The target is the ArnR1-like winged helix-turn-helix domain-containing protein from Sulfolobus acidocaldarius.

Target sequence: MRRKKRSSIQIVISILEGCRSGVKKTKLLYVTNLSSRPFYKYMKVLEESGLIYFEPSTREYILAPKGRNVLEKSKRYLELLEQLDKIRPDITDLIDRVKEDKRKGK

Starting minibinder: GEDDEEDGASDAAAEILLEIFDAAIDQIERRLEELREYRDRVRRGEDPSGEAIAFLEFLQEQIYEFIEENALDMAIDILEMMAQ

The two are predicted to dock like this:
Amino acid sequence: MRRKKRSSIQIVISILEGCRSGVKKTKLLYVTNLSSRPFYKYMKVLEESGLIYFEPSTREYILAPKGRNVLEKSKRYLELLEQLDKIRPDITDLIDRVKEDKRKGK
Amino acid sequence: GEDDEEDGASDAAAEILLEIFDAAIDQIERRLEELREYRDRVRRGEDPSGEAIAFLEFLQEQIYEFIEENALDMAIDILEMMAQ
């Protein structure tokens, strides 16, 4: 009904993707749709981990080489979670059918 | 980086994060392969002991945990502890 919860991986992907071609802080804050406190928490971690860096001449955050690797792996991880979610109805339907067949004495 | 990075702490943190993602990706890929194989066995009627259907029930519970847990949240928490 109203259970929506952005995972940290989706937030990190949004930040790293925004930094792919360089991005100013205010635009990045807007596109990630975060309040200031959690936004700066993520930015601190990503910057200190060497995944993004700040370019003073343009005032933009830029994706570092290891940041590209993390971005690609994050996307793969999210894609696999989606595949898990999509197979779930198949498995549930199959289990239900087998249980119904057993009740009928097959 | 082999050229510009003189800060080994930053390199170590990024490598740990990549290792966490690699492990998580590998685990999910293996789980998907198992789900598909066992699903196909049951569909073909190749489960006389009920072993495959029981395993699917077990894996289905684990899928729910994967969706609710976020390996990146754990990785970020670890990196924050290392940055102290």

All structures and outcomes here are computed rather than measured, with each effect judged by comparing predicted interfaces.

Trial 1. What do the binder edits E15D and E57I do to the starting design?

Prediction: Computed binding holds about level, so the start remains the running best. Binder Asp15 forms a salt bridge with target Lys66, which glutamate only grazed. Binder Ile57 stays against target Ile95 but gives up the bridge to Lys99. The gain and loss may offset each other.

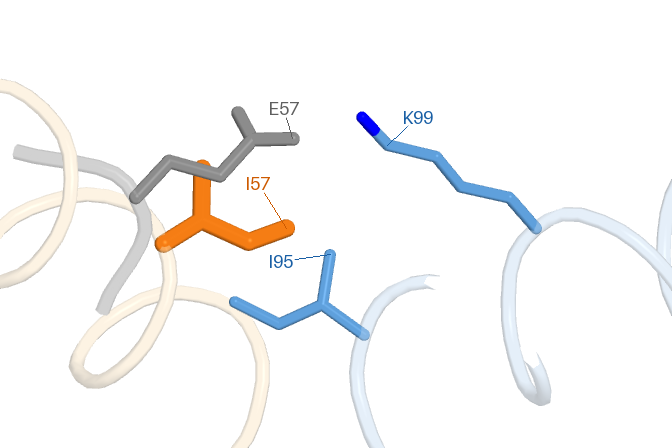
E57I beside target Ile95 and Lys99, with the old side chain gray, the new one orange and target residues blue. Only one of the repeated predictions is pictured each time, with dashes for its possible hydrogen bonds; the discussion ignores those that don't recur across predictions.

Trial 2. How does the binder fare with R39L and R43K in its first helix?

Prediction: It is far less likely to bind, by the model. Both arginines pair with target Asp90 and rest on Leu94. Binder Leu39 keeps only a contact with target Ile91, and Lys43 finds no stable partner despite retaining the positive charge.

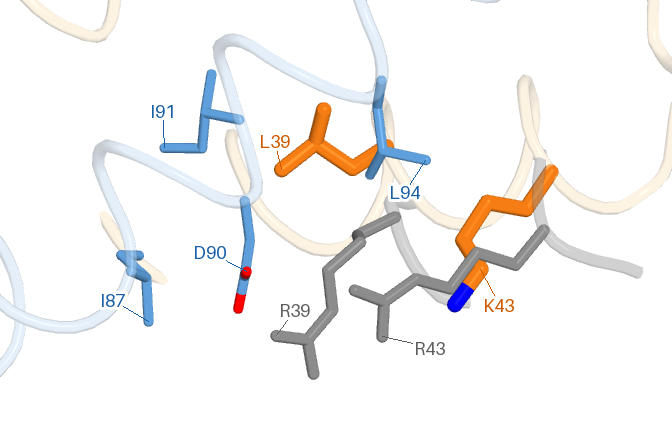
R39L and R43K near target Ile87, Asp90, Ile91 and Leu94.

Trial 3. What follows from two aromatic edits in that helix, D11Y and I25F?

Prediction: Computed binding drops sharply. Originally, binder Asp11 pairs with target Lys66, and binder Ile25 nestles among target Lys73, Arg76, Tyr77 and Leu80. A ring may crowd that site, but the edited binder cannot be placed reliably, so the cause is uncertain.

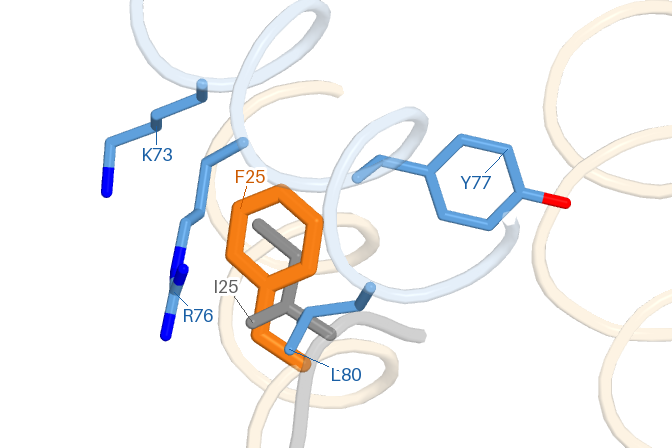
I25F among target Lys73, Arg76, Tyr77 and Leu80.

Trial 4. What if D11S and D73N remove two negative charges?

Prediction: The design is about as likely to bind, by the model. Binder Ser11 replaces the salt bridge to target Lys66 with a hydrogen bond, which may suffice. In the binder's third helix, Asn73 loses aspartate's hold on target Ser8.

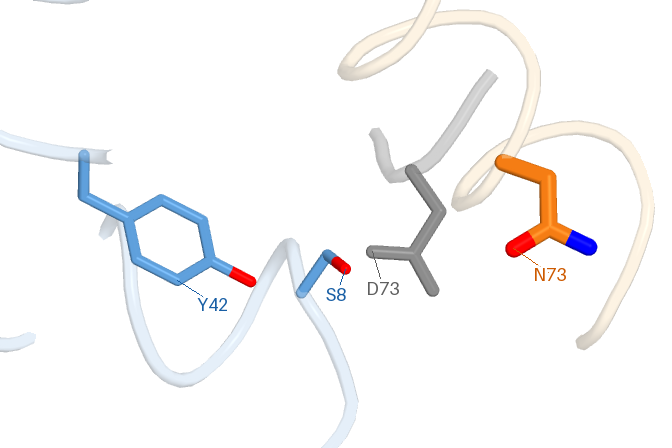
D73N near target Ser8 and Tyr42.

Trial 5. How do R36Q and L56V compare with the running best?

Prediction: Computed binding goes down. Binder residue 36 trades a hydrogen bond to target Gln83 for contact with Ile87. In the binder's second helix, Val56 scarcely reaches target Ile91, where leucine fits closely. Looser hydrophobic packing is a plausible cause, though neither edit is tested alone.

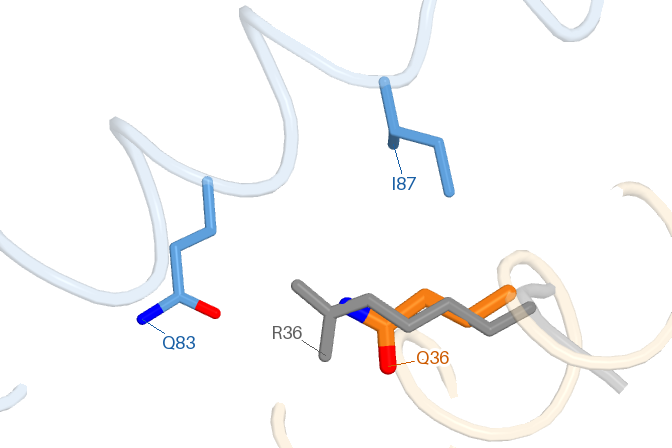
R36Q beside target Gln83 and Ile87.

Trial 6. What happens with R36A and the charge reversal E80K?

Prediction: Computed binding hardly moves. Binder Ala36 loses the hydrogen bond to target Gln83. In the third helix, binder Lys80 forfeits a salt bridge to target Lys41 but lies against Lys41, Tyr42 and Val45. Neither polar link appears essential.

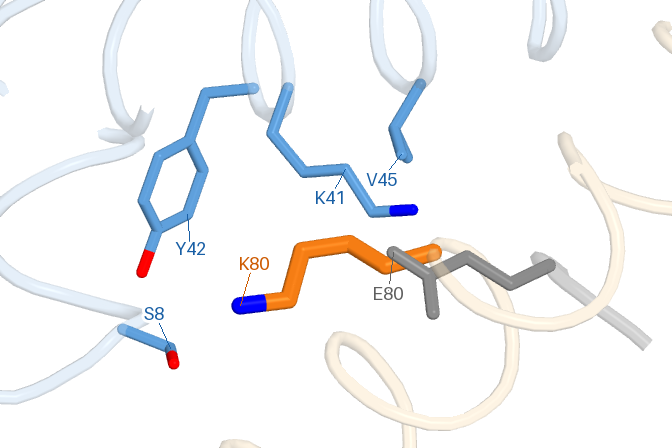
E80K near target Ser8, Lys41, Tyr42 and Val45.

Trial 7. What comes of L72I and L79M in the third helix?

Prediction: Computed binding goes up, and both edits enter the running best. Binder residue 72 keeps target Ile9 and exchanges Val12 for Tyr77, while binder residue 79 shifts from target Ser49 to Val45. The new shapes may suit this largely hydrophobic surface better, but the credit cannot be divided.

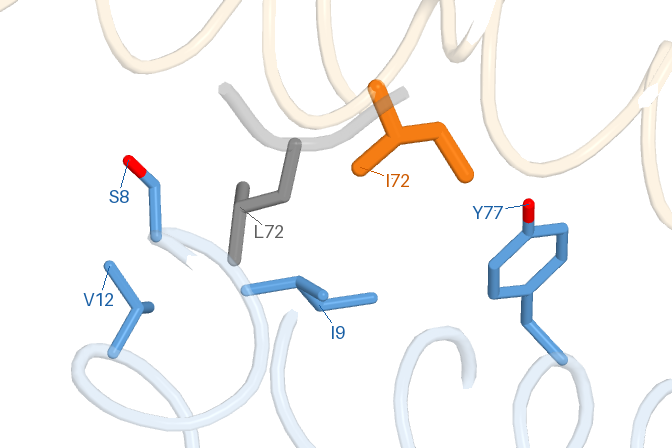
L72I among target Ser8, Ile9, Val12 and Tyr77.

Trial 8. How does this running best respond to L17A and A83V?

Prediction: It becomes less likely to bind, by the model. Near the binder's end, Val83 adds contacts with target Glu48 and Ser49. However, binder Ala17 cannot reach target Val70 as leucine does, and binder Phe21 loses target Ile9, Ser74 and Tyr77. Leucine may help seat the first helix.

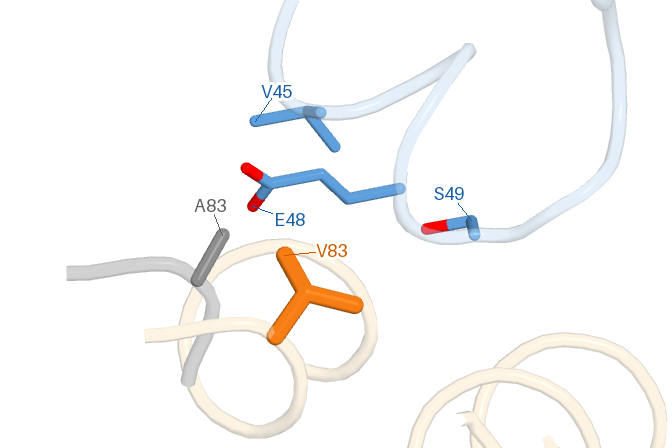
A83V near target Val45, Glu48 and Ser49, with the old binder laid onto the new pose.

Trial 9. What is the effect of R43L with E57W?

Prediction: Computed binding falls a long way. Binder Leu43 still touches target Leu94, and binder Trp57 keeps target Ile95 without the Lys99 salt bridge. Losing that bridge is tolerated in trial 1, so tryptophan's bulk or the missing arginine may matter more. Binder Arg39 also slips off target Ile91 and Leu94.

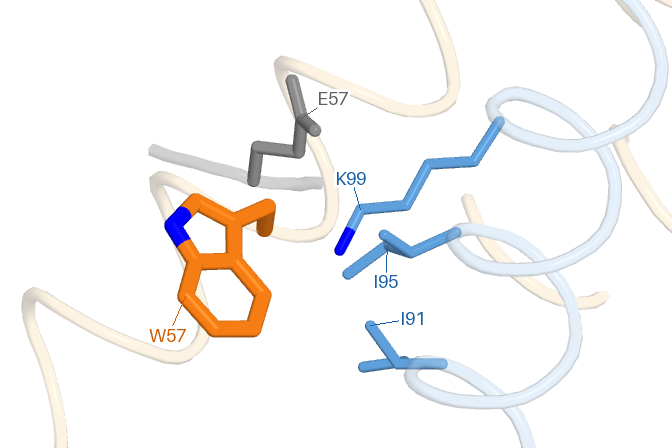
E57W beside target Ile91, Ile95 and Lys99.

Trial 10. Where do I67L and A83Y leave the design?

Prediction: It is more likely to bind, by the model, and becomes the running best. Binder Tyr83 keeps alanine's contacts with target Lys44 and Val45 and extends over Glu48 and Ser49. Binder Leu67 eases off target Leu81, while binder Gln60 and Ile63 gain packing against target Arg88. Either region could supply the benefit.

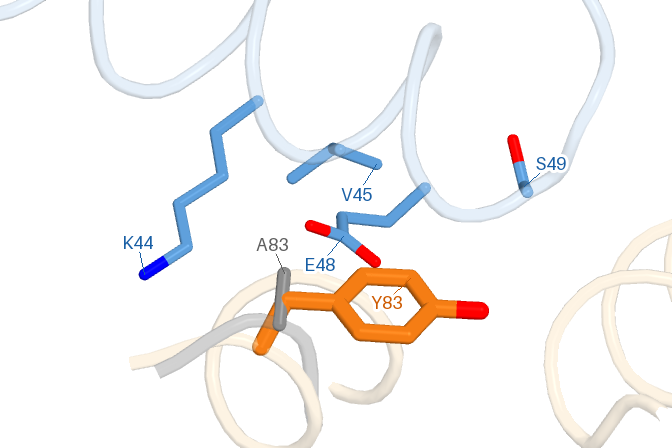
A83Y against target Lys44, Val45, Glu48 and Ser49.

Trial 11. What results from G50D in a loop and I76V in the third helix?

Prediction: Computed binding goes down steeply. Binder Asp50 gains a salt bridge to target Lys102, but binder Val76 retains only target Ser8, losing Ile9 and Val12. That hydrophobic contact may be worth more than an added charge pair.

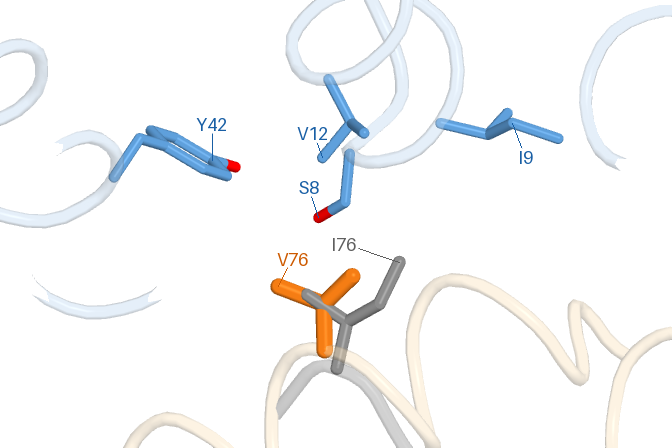
I76V near target Ser8, Ile9, Val12 and Tyr42.

Trial 12. What if I76V is paired with R39Q?

Prediction: By the model, binding is much less likely. Binder Gln39 keeps target Leu94 but loses Ile91, and binder Val76 only brushes the target. Two large drops now share I76V, which suggests that isoleucine's extra carbon matters, although the edit never appears alone.

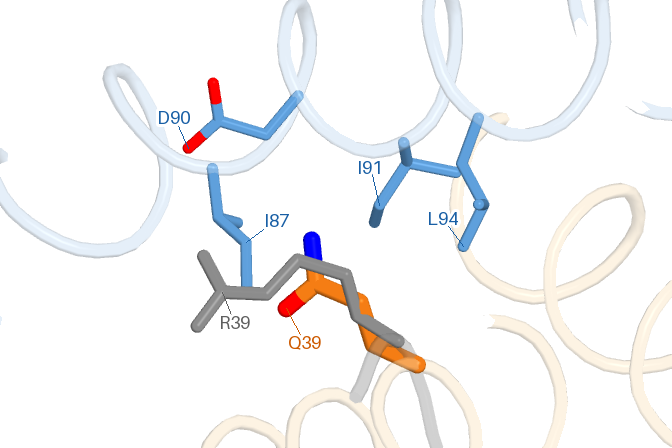
R39Q near target Ile87, Asp90, Ile91 and Leu94.

Trial 13. How do V42A and D73N affect the running best?

Prediction: They lower computed binding. Binder Ala42 no longer reaches target Leu94. Binder Asn73 keeps a hydrogen bond to the backbone of target Ile9 but loses the one to Ser8. Since D73N is tolerated in trial 4, V42A is the likelier cause, though the designs differ elsewhere.

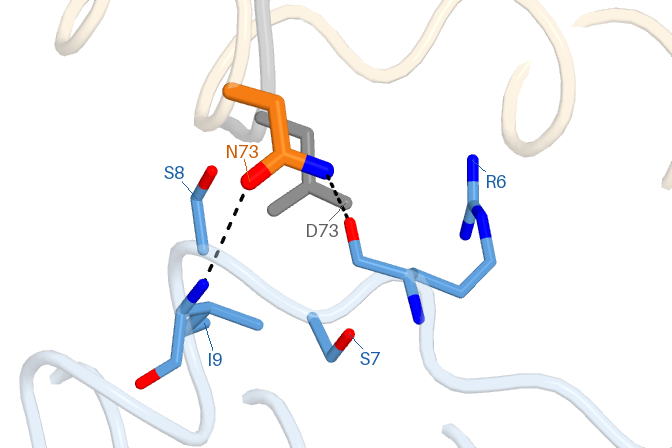
D73N beside target Arg6, Ser7, Ser8 and Ile9.

Trial 14. What do L32I and E80L bring?

Prediction: Computed binding stays about the same. Binder residue 32 keeps target Leu84 and swaps Gln83 for Leu80. The binder's own Leu80 covers target Lys41, Tyr42 and Val45, perhaps making up for glutamate's lost salt bridge.

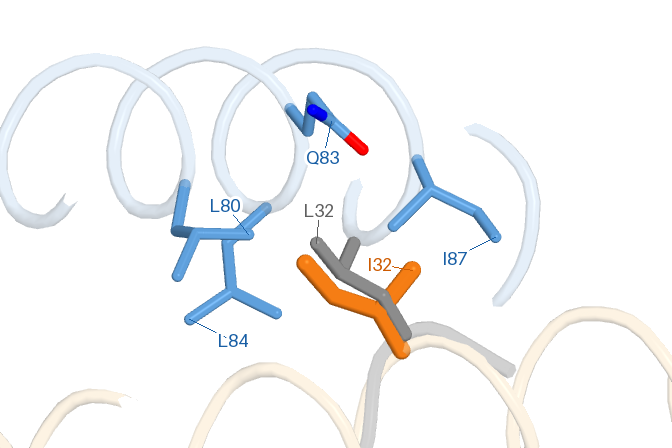
L32I among target Leu80, Gln83, Leu84 and Ile87.

Trial 15. What happens with the loop edits D7K and D47N?

Prediction: The design is far less likely to bind, by the model. Neither binder position has a lasting contact with the target before or after. Contacts elsewhere are both gained and lost, and they do not explain so large a drop.

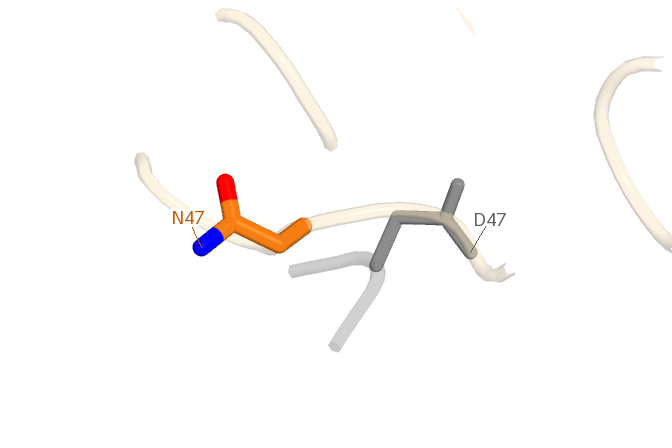
D47N with the old binder laid onto the new pose and no target residue close enough to draw.

Trial 16. How does the design fare with S10L and E15D?

Prediction: There is little change in computed binding. Binder Leu10 rests on target Glu48 and Ser49, giving up serine's hydrogen bond to the Glu48 backbone. Binder Asp15 preserves the salt bridge to target Lys66, so either acid seems to serve.

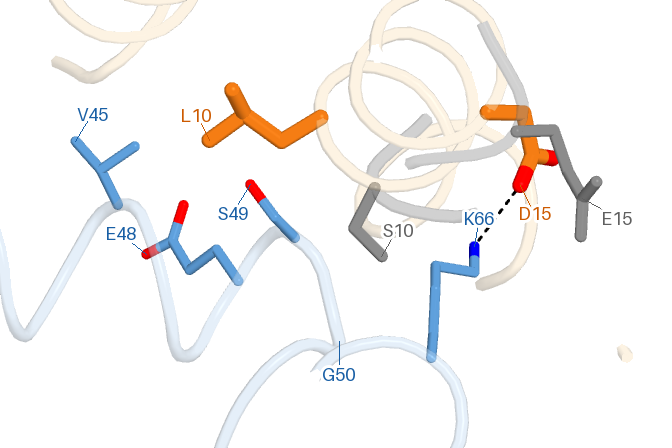
S10L and E15D near target Val45, Glu48, Ser49, Gly50 and Lys66.

Trial 17. What follows from R36L and E80Y?

Prediction: Binding is about equally likely, by the model. Binder residue 36 moves from target Gln83 to Ile87. Binder Tyr80 lies against target Lys41 and Tyr42, with a backbone hydrogen bond to Lys41 in place of the salt bridge. Both positions again look permissive.

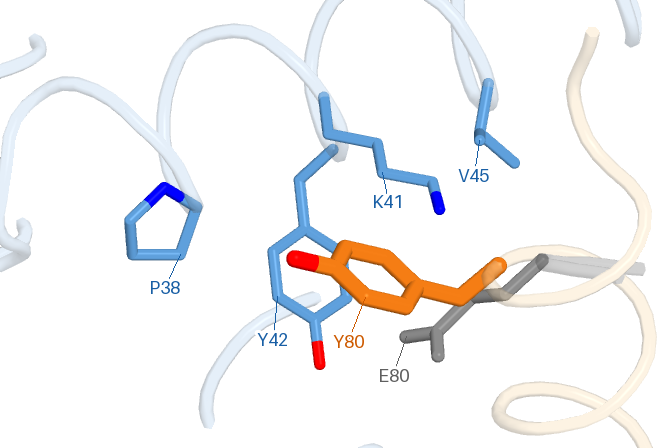
E80Y near target Pro38, Lys41, Tyr42 and Val45.

Trial 18. What is the effect of F21Q with D73T?

Prediction: Computed binding goes down sharply. Binder Gln21 hydrogen-bonds to target Ser74 but lacks the ring's contacts with target Ile9 and Tyr77. Binder Thr73 loses aspartate's hydrogen bonds to the backbone of target Ser8 and Ile9. Both losses may contribute.

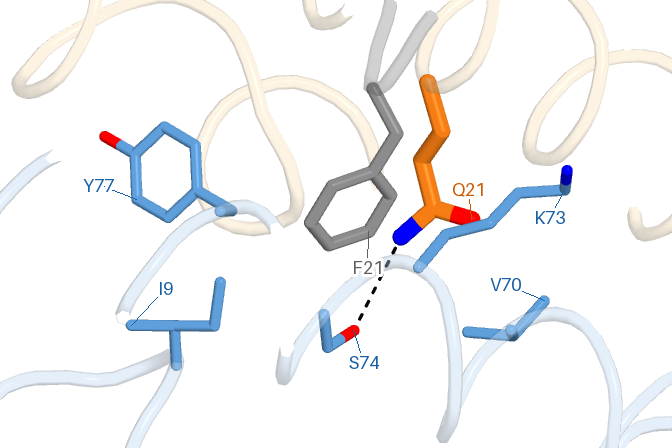
F21Q among target Ile9, Val70, Lys73, Ser74 and Tyr77.

The overall best is the design from trial 10, carrying I67L, L72I, L79M and A83Y. By the model, it is far more likely to bind than the start.

Final sequence: GEDDEEDGASDAAAEILLEIFDAAIDQIERRLEELREYRDRVRRGEDPSGEAIAFLEFLQEQIYEFLEENAIDMAIDIMEMMYQ

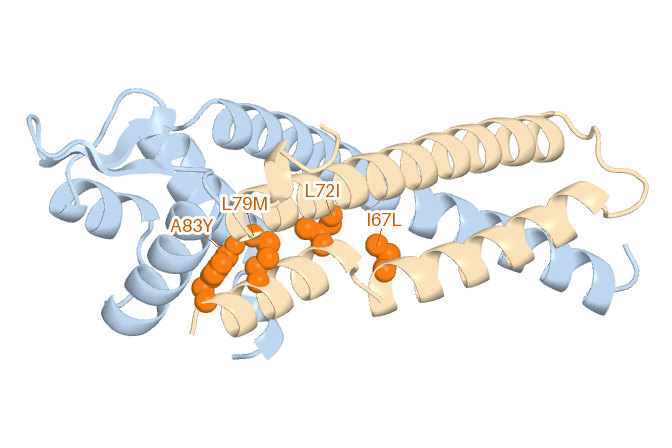
The final complex, with the target pale blue, the binder pale orange and side chains that differ from the start as orange spheres.

The predictions favor a binder that lays hydrophobic side chains along the target's helical surface from Val70 to Val98. Binder Leu17, Phe21, Ile25, Ile28, Val42 and Leu56 help carry this stretch, flanked by acids facing target Lys66, Lys73 and Arg76. Arginine appears preferable at binder positions 39 and 43, although the best design uses both for packing rather than salt bridges.

On the binder's third helix, the predictions favor Ile76 against target Ile9 and Val12, Ile72 together with Met79, and Tyr83 across target Val45, Glu48 and Ser49, accompanied by Leu67 in the binder's second helix. Binder positions 36 and 80 accept varied chemistry.

Because the edits come in pairs, each preference is an inference. With that limit, the predictions argue against shrinking fitted hydrophobic side chains, making binder Phe21 polar, placing bulky rings at binder positions 25 or 57, or assuming that loop aspartates away from the interface are free to change.